# An antibody Fv against a DUF5110 domain, mutation by mutation

The starting design is an antibody Fv that sits across the strands of a DUF5110 domain-containing protein from Candidatus Marsarchaeota. All structures here are computed, and every statement about binding is a prediction from a modelled interface, not a measurement.

Target sequence: MAKFDGVKGYLLLEIEKSPNEVTLVFRDNRFLFISAEGGEIVLEGDDVEGSEVEGVSETGGQLEVRFKDGKRLVAKSTVGKLQSESIPE

Starting design: VH: EVQLVESGGGVVQPGRSLRLSCAASGFTFSEKKMHWVRQAPGKGPEWVAVIRTAFNRTHSADSVKGRFTISRDNSFNTLYLQMNSLGPEDTAVYYCARDPGPGNRGRYIFALDFWGQGTLVTVSS VL: QSVLTQPPSVSGAPGQRVTISCTGSSSNIGSDLGVHWYQQLPGRAPKLLIFDNNKRPSGVPDRFSGSKSGTSASLAITGLQTEDEAYYYCQSYDYSLRAYVFGGGTKVTVL

Predicted complex (target, then binder):
């Protein structure tokens, strides 16, 4: 329920990606880590750096980050499941 | 041992172009953000540009935006800086620098953990 | 012109303590994205000395230490040695400029 409250309302500064891991870096030392077990992550959506997060949803094995300006970023795994963690918790 | 070796500097006339290269070794080049940083004589460093690993994203300082283009060739472990429309204010030592990039579950920092020895660019008539 | 402000010079005798201030703003040092320090010996490239406010890379002596409070940071050198004579630069990330920003540098002179 509160899993993503640590990043809601915060400015996204950078996206860094490797084949199986994505890090979203936010203002004030906040992070959202997204990882794929056994596959790669595909990112789709808008150019979202510089936008503030409205919300984050997990649906159908995907993770969607919605921004206050209406932009979206969607993370998918090539083989099914993602794991995510925000800092702070 | 991480090594970053810049080359391509020299003396050029105002308005001309120059391309810098940085040969990288001792780490997995494709997994790291890479930067150019310059230092004019007698001055502190000035960040110039970054190339990230995601979405081929680049970003440049306002002072060089539209004139300088950072790029990389991961097959050859080489970072580039294309510098167009050079003026005297671009005279500096240009350093290639590595960003540690995202950690596994640690704090992400915006630091430059390794620097090359630099290559001098002089813009004069 | 540097986004972060440092004193142009500080000096001390061997064995003494010197400190170097680095003053920024809420969009850089105050955003808690880390303050980093670099040592530049004469004729050499900068070298990472302190990262993430107060952490030392391997090989950096513990007489170098860093701290941060609010929108300012400080580098301290204790037990000052002649080889510490160098320029020292602070650096952070500015989220308003979307840029890595540096101080203008502080020359440490060993008397």
């Amino acid at each position: 329920m509160a899993k993503f409250d640590g990043v809601k309302g915060y400015l996204l500064l950078e996206i860094e990606k490797s084949p199986n891991e994505v890090t979203l870096v936010f203002r004030d030392n906040r992070f959202l880590f997204i990882s794929a077990e056994g596959g790669e992550i595909v990112l789709e959506g808008d150019d979202v750096e510089g936008s503030e997060v409205e919300g984050v949803s997990e649906t159908g094995g995907q993770l969607e980050v919605r921004f206050k300006d209406g932009k979206r970023l969607v993370a998918k795994s090539t083989v099914g499941k993602l794991q995510s963690e925000s800092i702070p918790e | 041992e991480v090594q970053l070796v810049e080359s391509g500097g020299g003396v050029v006339q105002p308005g001309r172009s120059l391309r810098l290269s940085c040969a990288a070794s001792g780490f997995t080049f494709s997994e790291k953000k890479m930067h150019w940083v310059r230092q004019a004589p007698g001055k502190g460093p000035e960040w110039v540009a970054v190339i990230r690993t995601a979405f081929n994203r680049t970003h440049s300082a306002d002072s060089v935006k539209g004139r300088f283009t950072i790029s990389r060739d991961n097959s050859f472990n080489t970072l580039y800086l294309q510098m167009n429309s050079l003026g005297p204010e671009d005279t500096a030592v240009y350093y290639c620098a590595r960003d540690p990039g995202p950690g596994n579950r640690g704090r992400y920092i915006f630091a430059l953990d390794f620097w090359g020895q630099g290559t001098l660019v002089t813009v004069s008539s | 012109q540097s986004v972060l402000t440092q004193p142009p010079s500080v000096s001390g005798a061997p064995g003494q303590r010197v400190t170097i201030s680095c003053t920024g703003s809420s969009s850089n040092i105050g955003s808690d994205l880390g303050v980093h320090w670099y040592q530049q010996l004469p004729g050499r490239a900068p070298k990472l000395l302190i990262f993430d406010n107060n952490k030392r890379p391997s090989g950096v002596p513990d007489r170098f230490s860093g701290s941060k409070s609010g929108t300012s940071a400080s580098l301290a050198i204790t037990g000052l040695q002649t080889e510490d004579e160098a320029y020292y630069y602070c650096q952070s990330y500015d989220y308003s400029l979307r840029a890595y920003v540096f101080g203008g540098g502080t020359k440490v002179t060993v008397l």

Binder residues carry H: for the heavy chain or L: for the light chain, and target residues have no prefix. Numbering runs sequentially along each chain and follows no antibody scheme.

H:K33, H:R52, H:R57 and L:R98 form salt bridges with an acidic patch made of E14, D47 and E49. CDR-H3 lays H:Y108 and H:F110 over V25 and reaches E85 with H:R105. The light chain gathers L:L33, L:Y93 and L:Y95 around L13. Each design below is made from the baseline, meaning the best design so far, and compared with it.

## CDR-H3 and the light-chain edge

Following H:R105N + L:D32N + L:Y93I, the target is predicted to be bound less well than by the baseline. Originally H:R105 pairs with E85, L:D32 grazes N29 and L:Y93 rests on L13. The variant cannot be placed reliably, so its contacts are unknown. Losing the salt bridge is a plausible cost, but any of the mutations could contribute.

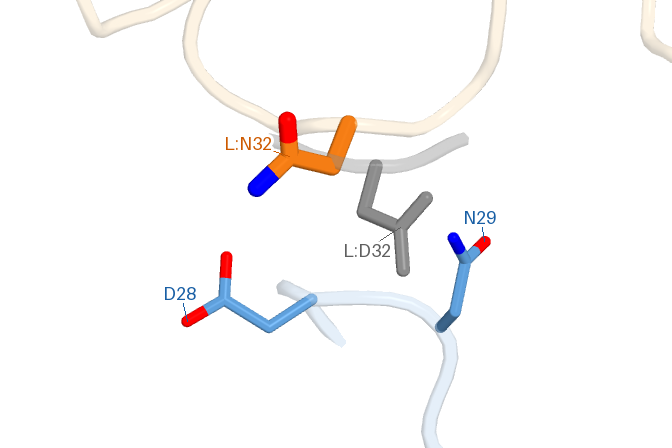
L:D32N beside target D28 and N29, with the old side chain in gray, the new one in orange and target residues in blue. These views use one predicted model apiece and draw its polar contacts as dashes; the description keeps to bonds found in a majority of the models.

The predicted affinity of the L:R98P variant comes out about even with the baseline, so it is not kept. Proline gives up the CDR-L3 salt bridge to E49 and makes no lasting contact. Elsewhere, packing appears against I15, L73 and D47, while H:R107 loses its packing on N29. This bridge seems dispensable, perhaps because heavy-chain arginines also serve E49.

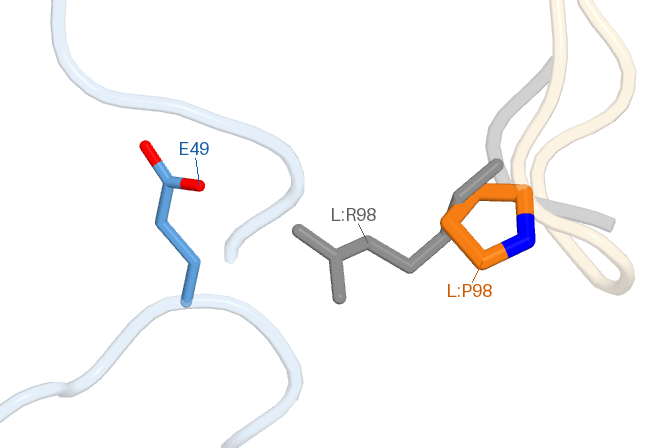
L:R98P shown with target E49.

The thing to know about H:N104S + H:F110N is that it weakens the modelled interaction. Both sit in CDR-H3, where H:N104 has no persistent contact and H:F110 lies against E14 and V25. No dependable pose emerges. Replacing a packed ring with a small polar amide is the likelier cause, although that is an inference.

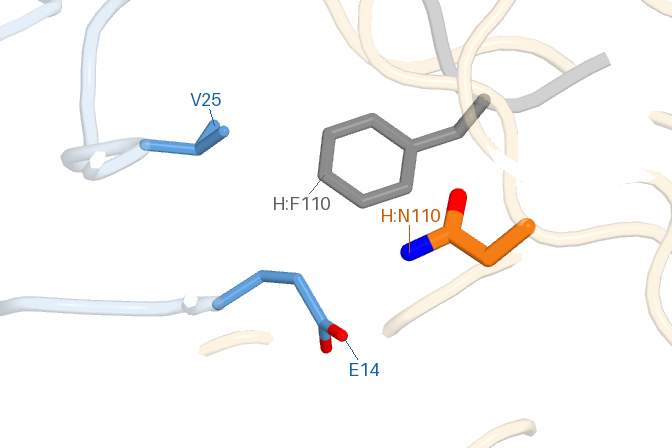
H:F110N shown with target E14 and V25.

## Around E16, R27 and E85

For H:R52V + H:P102S + L:Y93L, the predicted consequence for complex formation is a loss. In the baseline, H:R52 of CDR-H2 bridges E14 and E49, H:P102 leans on E16, and L:Y93 meets L13. Valine cannot replace the arginine's charge, which makes it a natural suspect. With the variant's placement uncertain, the effects cannot be separated.

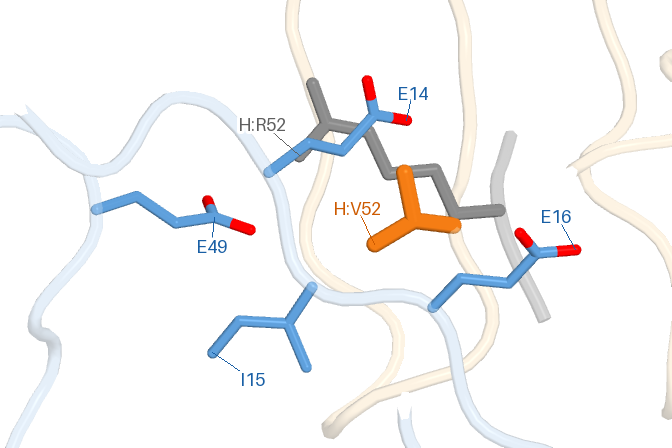
H:R52V among target E14, I15, E16 and E49.

In this binder, H:T53I + H:R105P + L:Y95S is predicted to reduce binding. H:T53 starts out hydrogen bonded to E16 and the K17 backbone, and L:Y95 lies against L13 and R27. The mutations remove the threonine hydroxyl, the charge facing E85 and an aromatic ring all at once. Each could matter, and there is no trustworthy structure to decide among them.

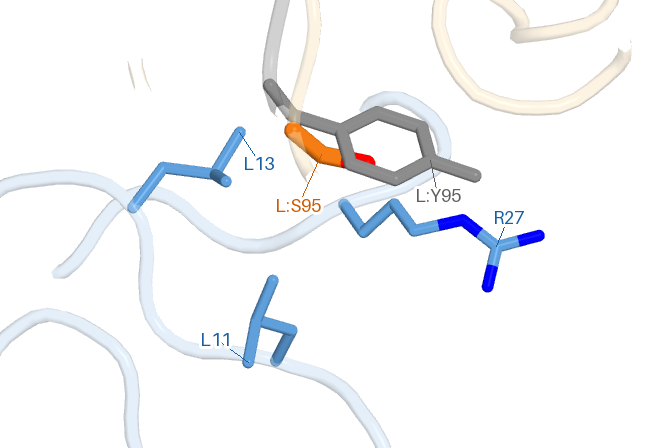
L:Y95S beside target L11, L13 and R27.

With H:G103D + L:S31T, the target is expected to be held more weakly than by the baseline. H:G103 has no stable contact, L:S31 in CDR-L1 only brushes D28, and the variant's pose is unresolved, so contacts do not explain the result. Aspartate may restrict the loop or sit poorly near an acidic surface.

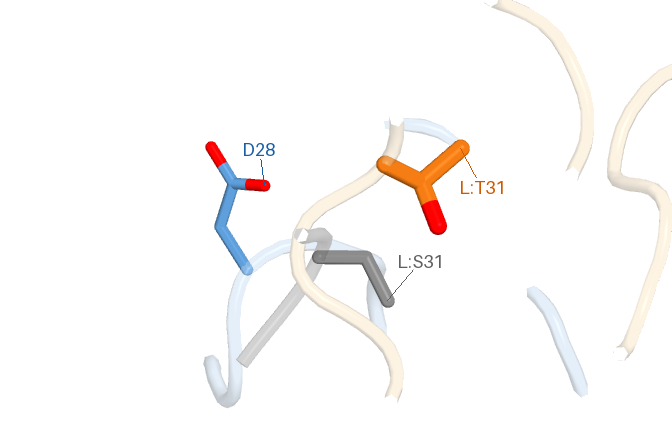
L:S31T next to target D28.

The computed affinity of H:R105I alone falls behind the baseline. Isoleucine is shorter than arginine and uncharged, so it cannot keep the salt bridge to E85. The new pose is again uncertain, but here the mutation is isolated. Together with the asparagine and proline designs, it suggests that this CDR-H3 position wants a long, positive side chain.

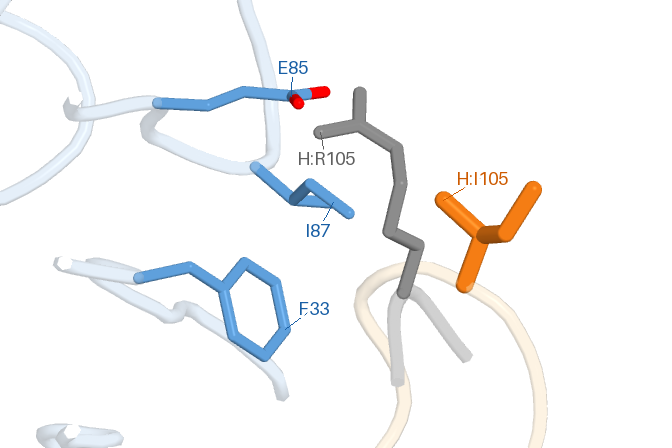
H:R105I laid onto the earlier design's pose, with target F33, E85 and I87.

## The central strands under CDR-H2 and CDR-H3

H:R52K + H:N104V + H:I109V strengthens the predicted interaction and becomes the baseline. Lysine keeps the bridges to E14 and E49, which valine could not make, and its packing shifts from E16 to E49 while staying on E14. Neither new valine contacts the target steadily.

Around them, H:A54 gains packing on I15 and L:D32 a hydrogen bond to N29. The hydrogen bonds from H:T53 to E16 and from H:Y108 to E14 drop out, as does H:K33's packing on E16. A slimmer cation may fit better between the glutamates, but the gain belongs to the set.

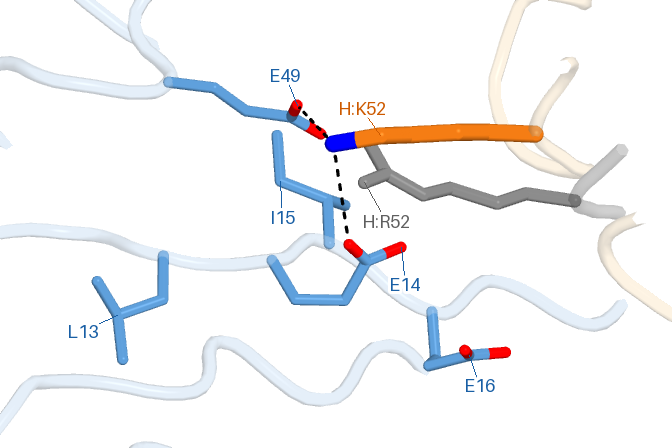
H:R52K with target L13, E14, I15, E16 and E49.

H:P102V brings a predicted gain in complex formation and is carried forward. Valine lies against E16 just as proline does, so the contacts offer no clear reason. It may let the CDR-H3 backbone relax while retaining a small nonpolar surface, which the serine in the earlier combination would not supply.

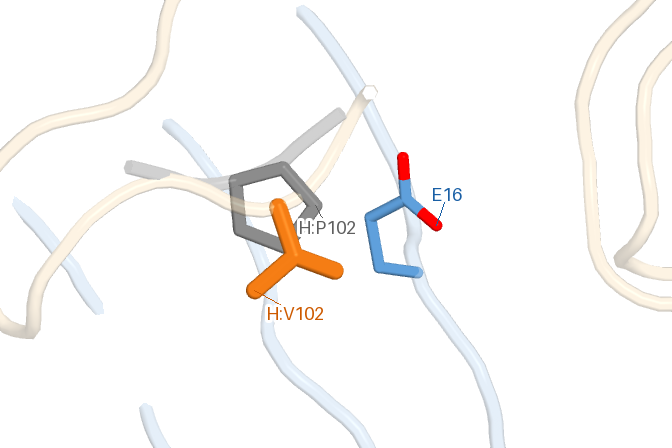
H:P102V beside target E16.

In this Fv, H:Y108G + L:Y93D sharply reduces predicted binding. By now H:Y108 covers E14, E16, V25 and F31 and hydrogen bonds to E16, whereas L:Y93 only skims L13. Neither replacement holds a contact. A new bridge from H:K33 to E16 and some rearranged packing do not compensate. The gap left by the heavy-chain tyrosine is probably the main cost, though it is not tested alone.

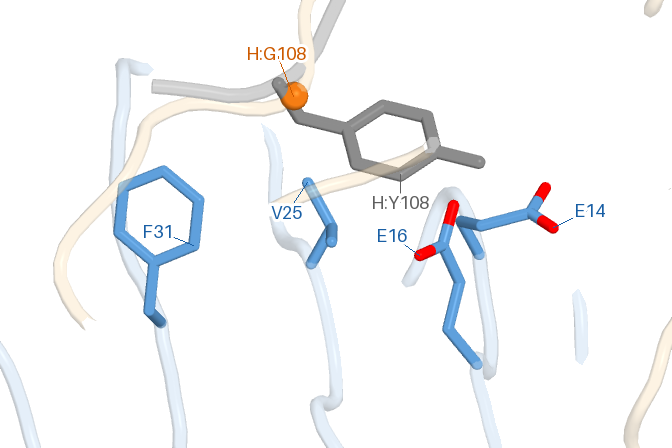
H:Y108G over target E14, E16, V25 and F31.

## The N29 loop and its surroundings

Following H:R107K + L:Y93V, the target is predicted to be bound far less well. H:R107 hydrogen bonds to N29, while the lysine merely grazes F31. Valine also loses the faint contact of L:Y93 with L13. Since the charge is preserved, arginine's reach and hydrogen-bonding geometry may be what count. However, every design that replaces L:Y93 also loses ground, so that ring may have a supporting role.

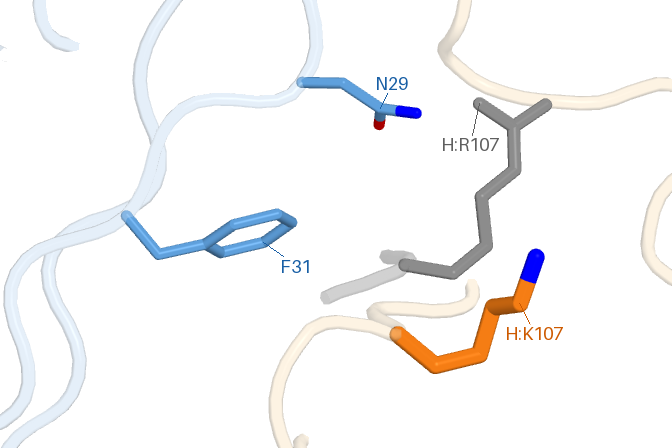
H:R107K with target N29 and F31.

The modelled affinity of H:G101K + H:R107Y comes out far behind the baseline. Lysine turns a glancing contact with E16 into a salt bridge, but tyrosine hardly meets N29. L:D32 also loses its hydrogen bond to N29, pairing with R27 instead and coming close to the like-charged D28. Both H:R107 replacements thus give up the N29 bond, which points to its importance without isolating it.

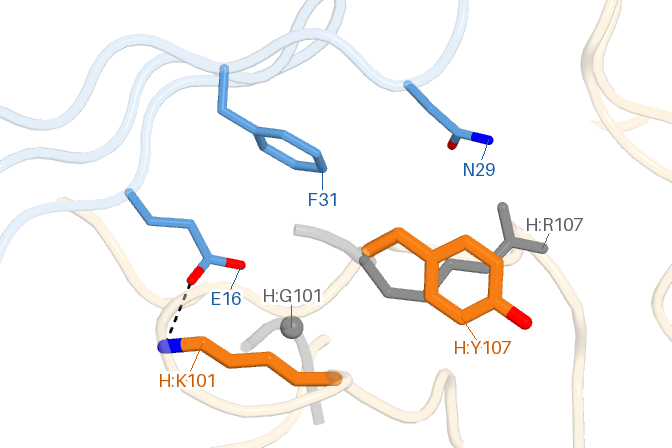
H:R107Y and H:G101K with target E16, N29 and F31.

## The acidic patch facing CDR-H1 and CDR-H2

What matters about H:K32R + H:R57K is that it strengthens the computed interaction, making it the new baseline. Position H:32 has no lasting contact with either residue. In the preceding baseline, H:R57 bridges D47 and hydrogen bonds to the D46 backbone. Lysine gives up that backbone bond but packs against and pairs with both D47 and E49. Sharing its charge between these carboxylates plausibly helps, although H:R32 could contribute indirectly.

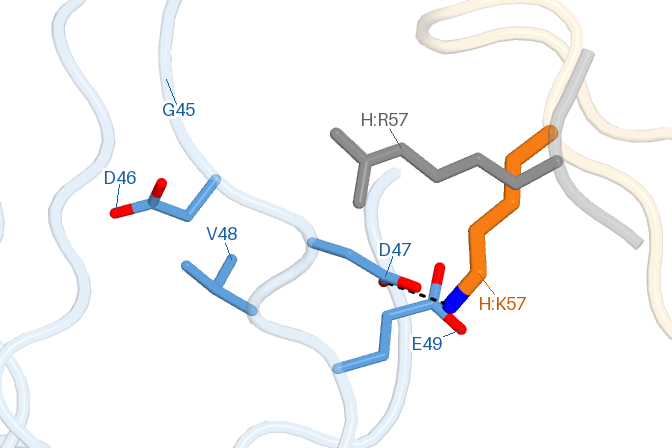
H:R57K along target G45, D46, D47, V48 and E49.

For H:N56D + L:A99K, the expected effect on complex formation is a gain, and both mutations stay. Neither the CDR-H2 position nor the CDR-L3 position touches the target steadily, before or after, so contacts leave this unexplained. Loop shape and longer-range electrostatics are possibilities.

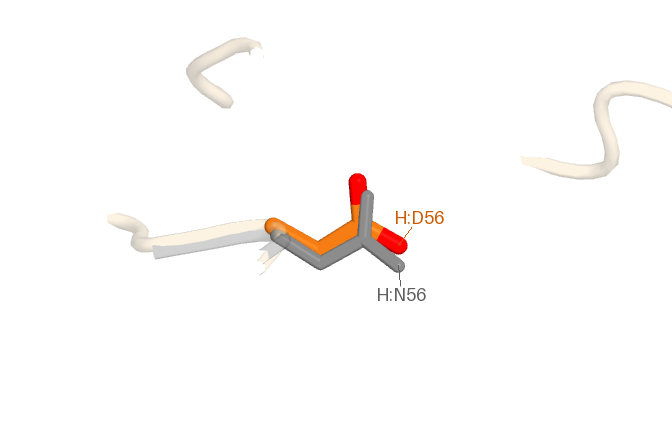
H:N56D, with no target residue close enough to be drawn.

On this baseline, H:K33R greatly reduces predicted binding. The CDR-H1 lysine packs against E14 and forms a salt bridge with it. Arginine does the same and adds a bridge to E16, while an unfavorable approach of H:D99 to E16 disappears. The visible cost is the hydrogen bond from H:T53 to E16, which the baseline has regained. That hardly explains so large a drop, as an earlier improvement also loses this bond. The bulkier guanidinium may disturb a closely fitted site.

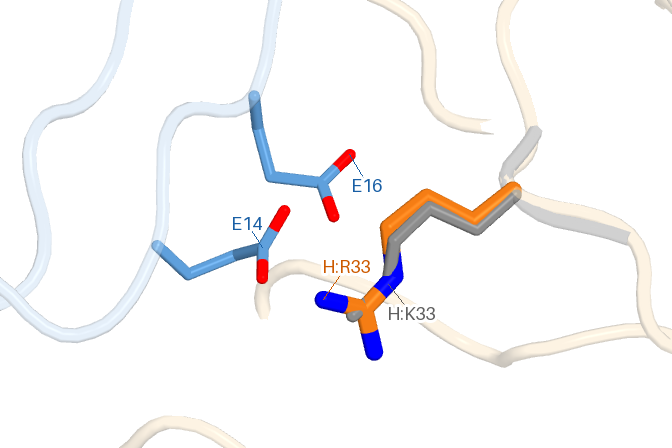
H:K33R with target E14 and E16.

## The hydrophobic patches at F31 and L43

After H:G106N, the target is predicted to be bound about as well as before, and the baseline keeps glycine. This CDR-H3 residue lightly touches F31, F33 and I87, and asparagine just as lightly touches N29 and F31. Exchanging marginal contacts apparently changes little.

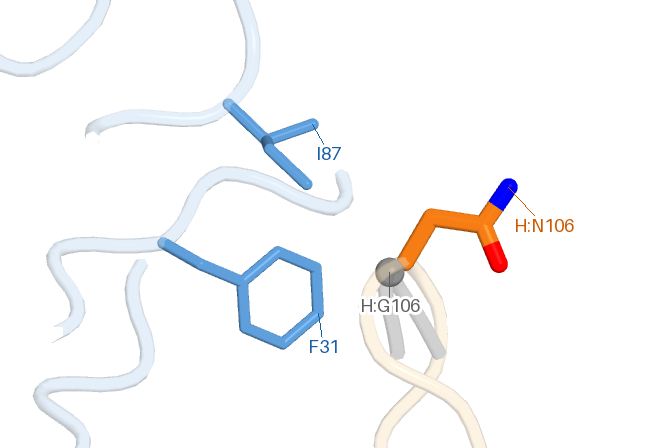
H:G106N near target F31 and I87.

The predicted affinity of H:F55Y + L:L33V comes out roughly level with the baseline, and the pair is not adopted. H:F55 in CDR-H2 rests on L43, E44 and L73. Tyrosine instead lies against K17 and L43 and hydrogen bonds to the L43 backbone. The shorter valine in CDR-L1 scarcely reaches L13, though H:F110 picks up contact there, and H:E31 loses its packing on S18 and P19. Gains and losses may simply cancel.

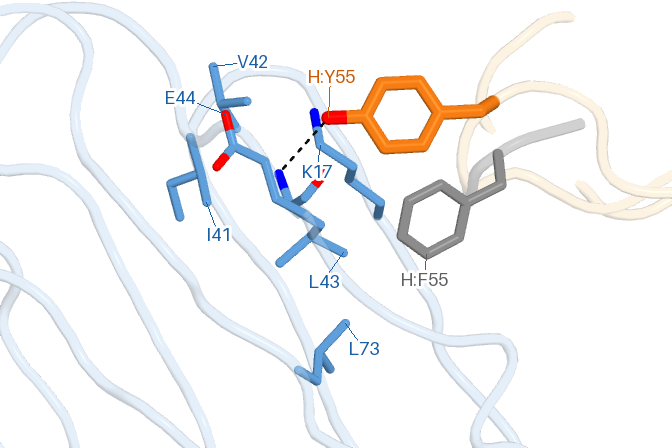
H:F55Y with target K17, I41, V42, L43, E44 and L73.

## The interface as a whole

The best design carries H:K32R + H:R52K + H:N56D + H:R57K + H:P102V + H:N104V + H:I109V + L:A99K. It is predicted to bind far better than the start, and its interface is modelled with confidence.

Final design: VH: EVQLVESGGGVVQPGRSLRLSCAASGFTFSERKMHWVRQAPGKGPEWVAVIKTAFDKTHSADSVKGRFTISRDNSFNTLYLQMNSLGPEDTAVYYCARDPGVGVRGRYVFALDFWGQGTLVTVSS VL: QSVLTQPPSVSGAPGQRVTISCTGSSSNIGSDLGVHWYQQLPGRAPKLLIFDNNKRPSGVPDRFSGSKSGTSASLAITGLQTEDEAYYYCQSYDYSLRKYVFGGGTKVTVL

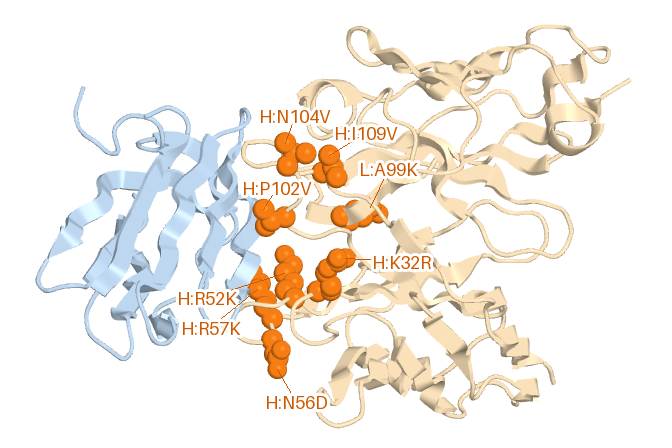
The whole final complex, with the target in pale blue, the binder in pale orange and side chains that differ from the start as orange spheres.

The predictions favor precisely placed positive charge against this target. Lysines at H:33, H:52 and H:57 meet E14, D47 and E49, although only H:33 has a single-mutation comparison with arginine. In CDR-H3, they favor arginine at H:105 for E85 and, less directly, at H:107 for N29, which L:D32 also hydrogen bonds.

Over the strands, they favor nonpolar cover: valine at H:102 against E16, tyrosine at H:108 spanning E14, E16, V25 and F31, and phenylalanine at H:110 on E14. The evidence for those rings, and for keeping H:T53, L:Y93 and L:Y95, comes from combined mutations. H:55, H:106, L:33 and L:98 tolerate the substitutions tried.

The predictions argue against shrinking the central aromatics, removing the charge at H:52 or H:105, and giving up the hydrogen bonds to N29. They also warn against treating an extra salt bridge as progress, since every design that adds one to E16 is predicted to bind far worse.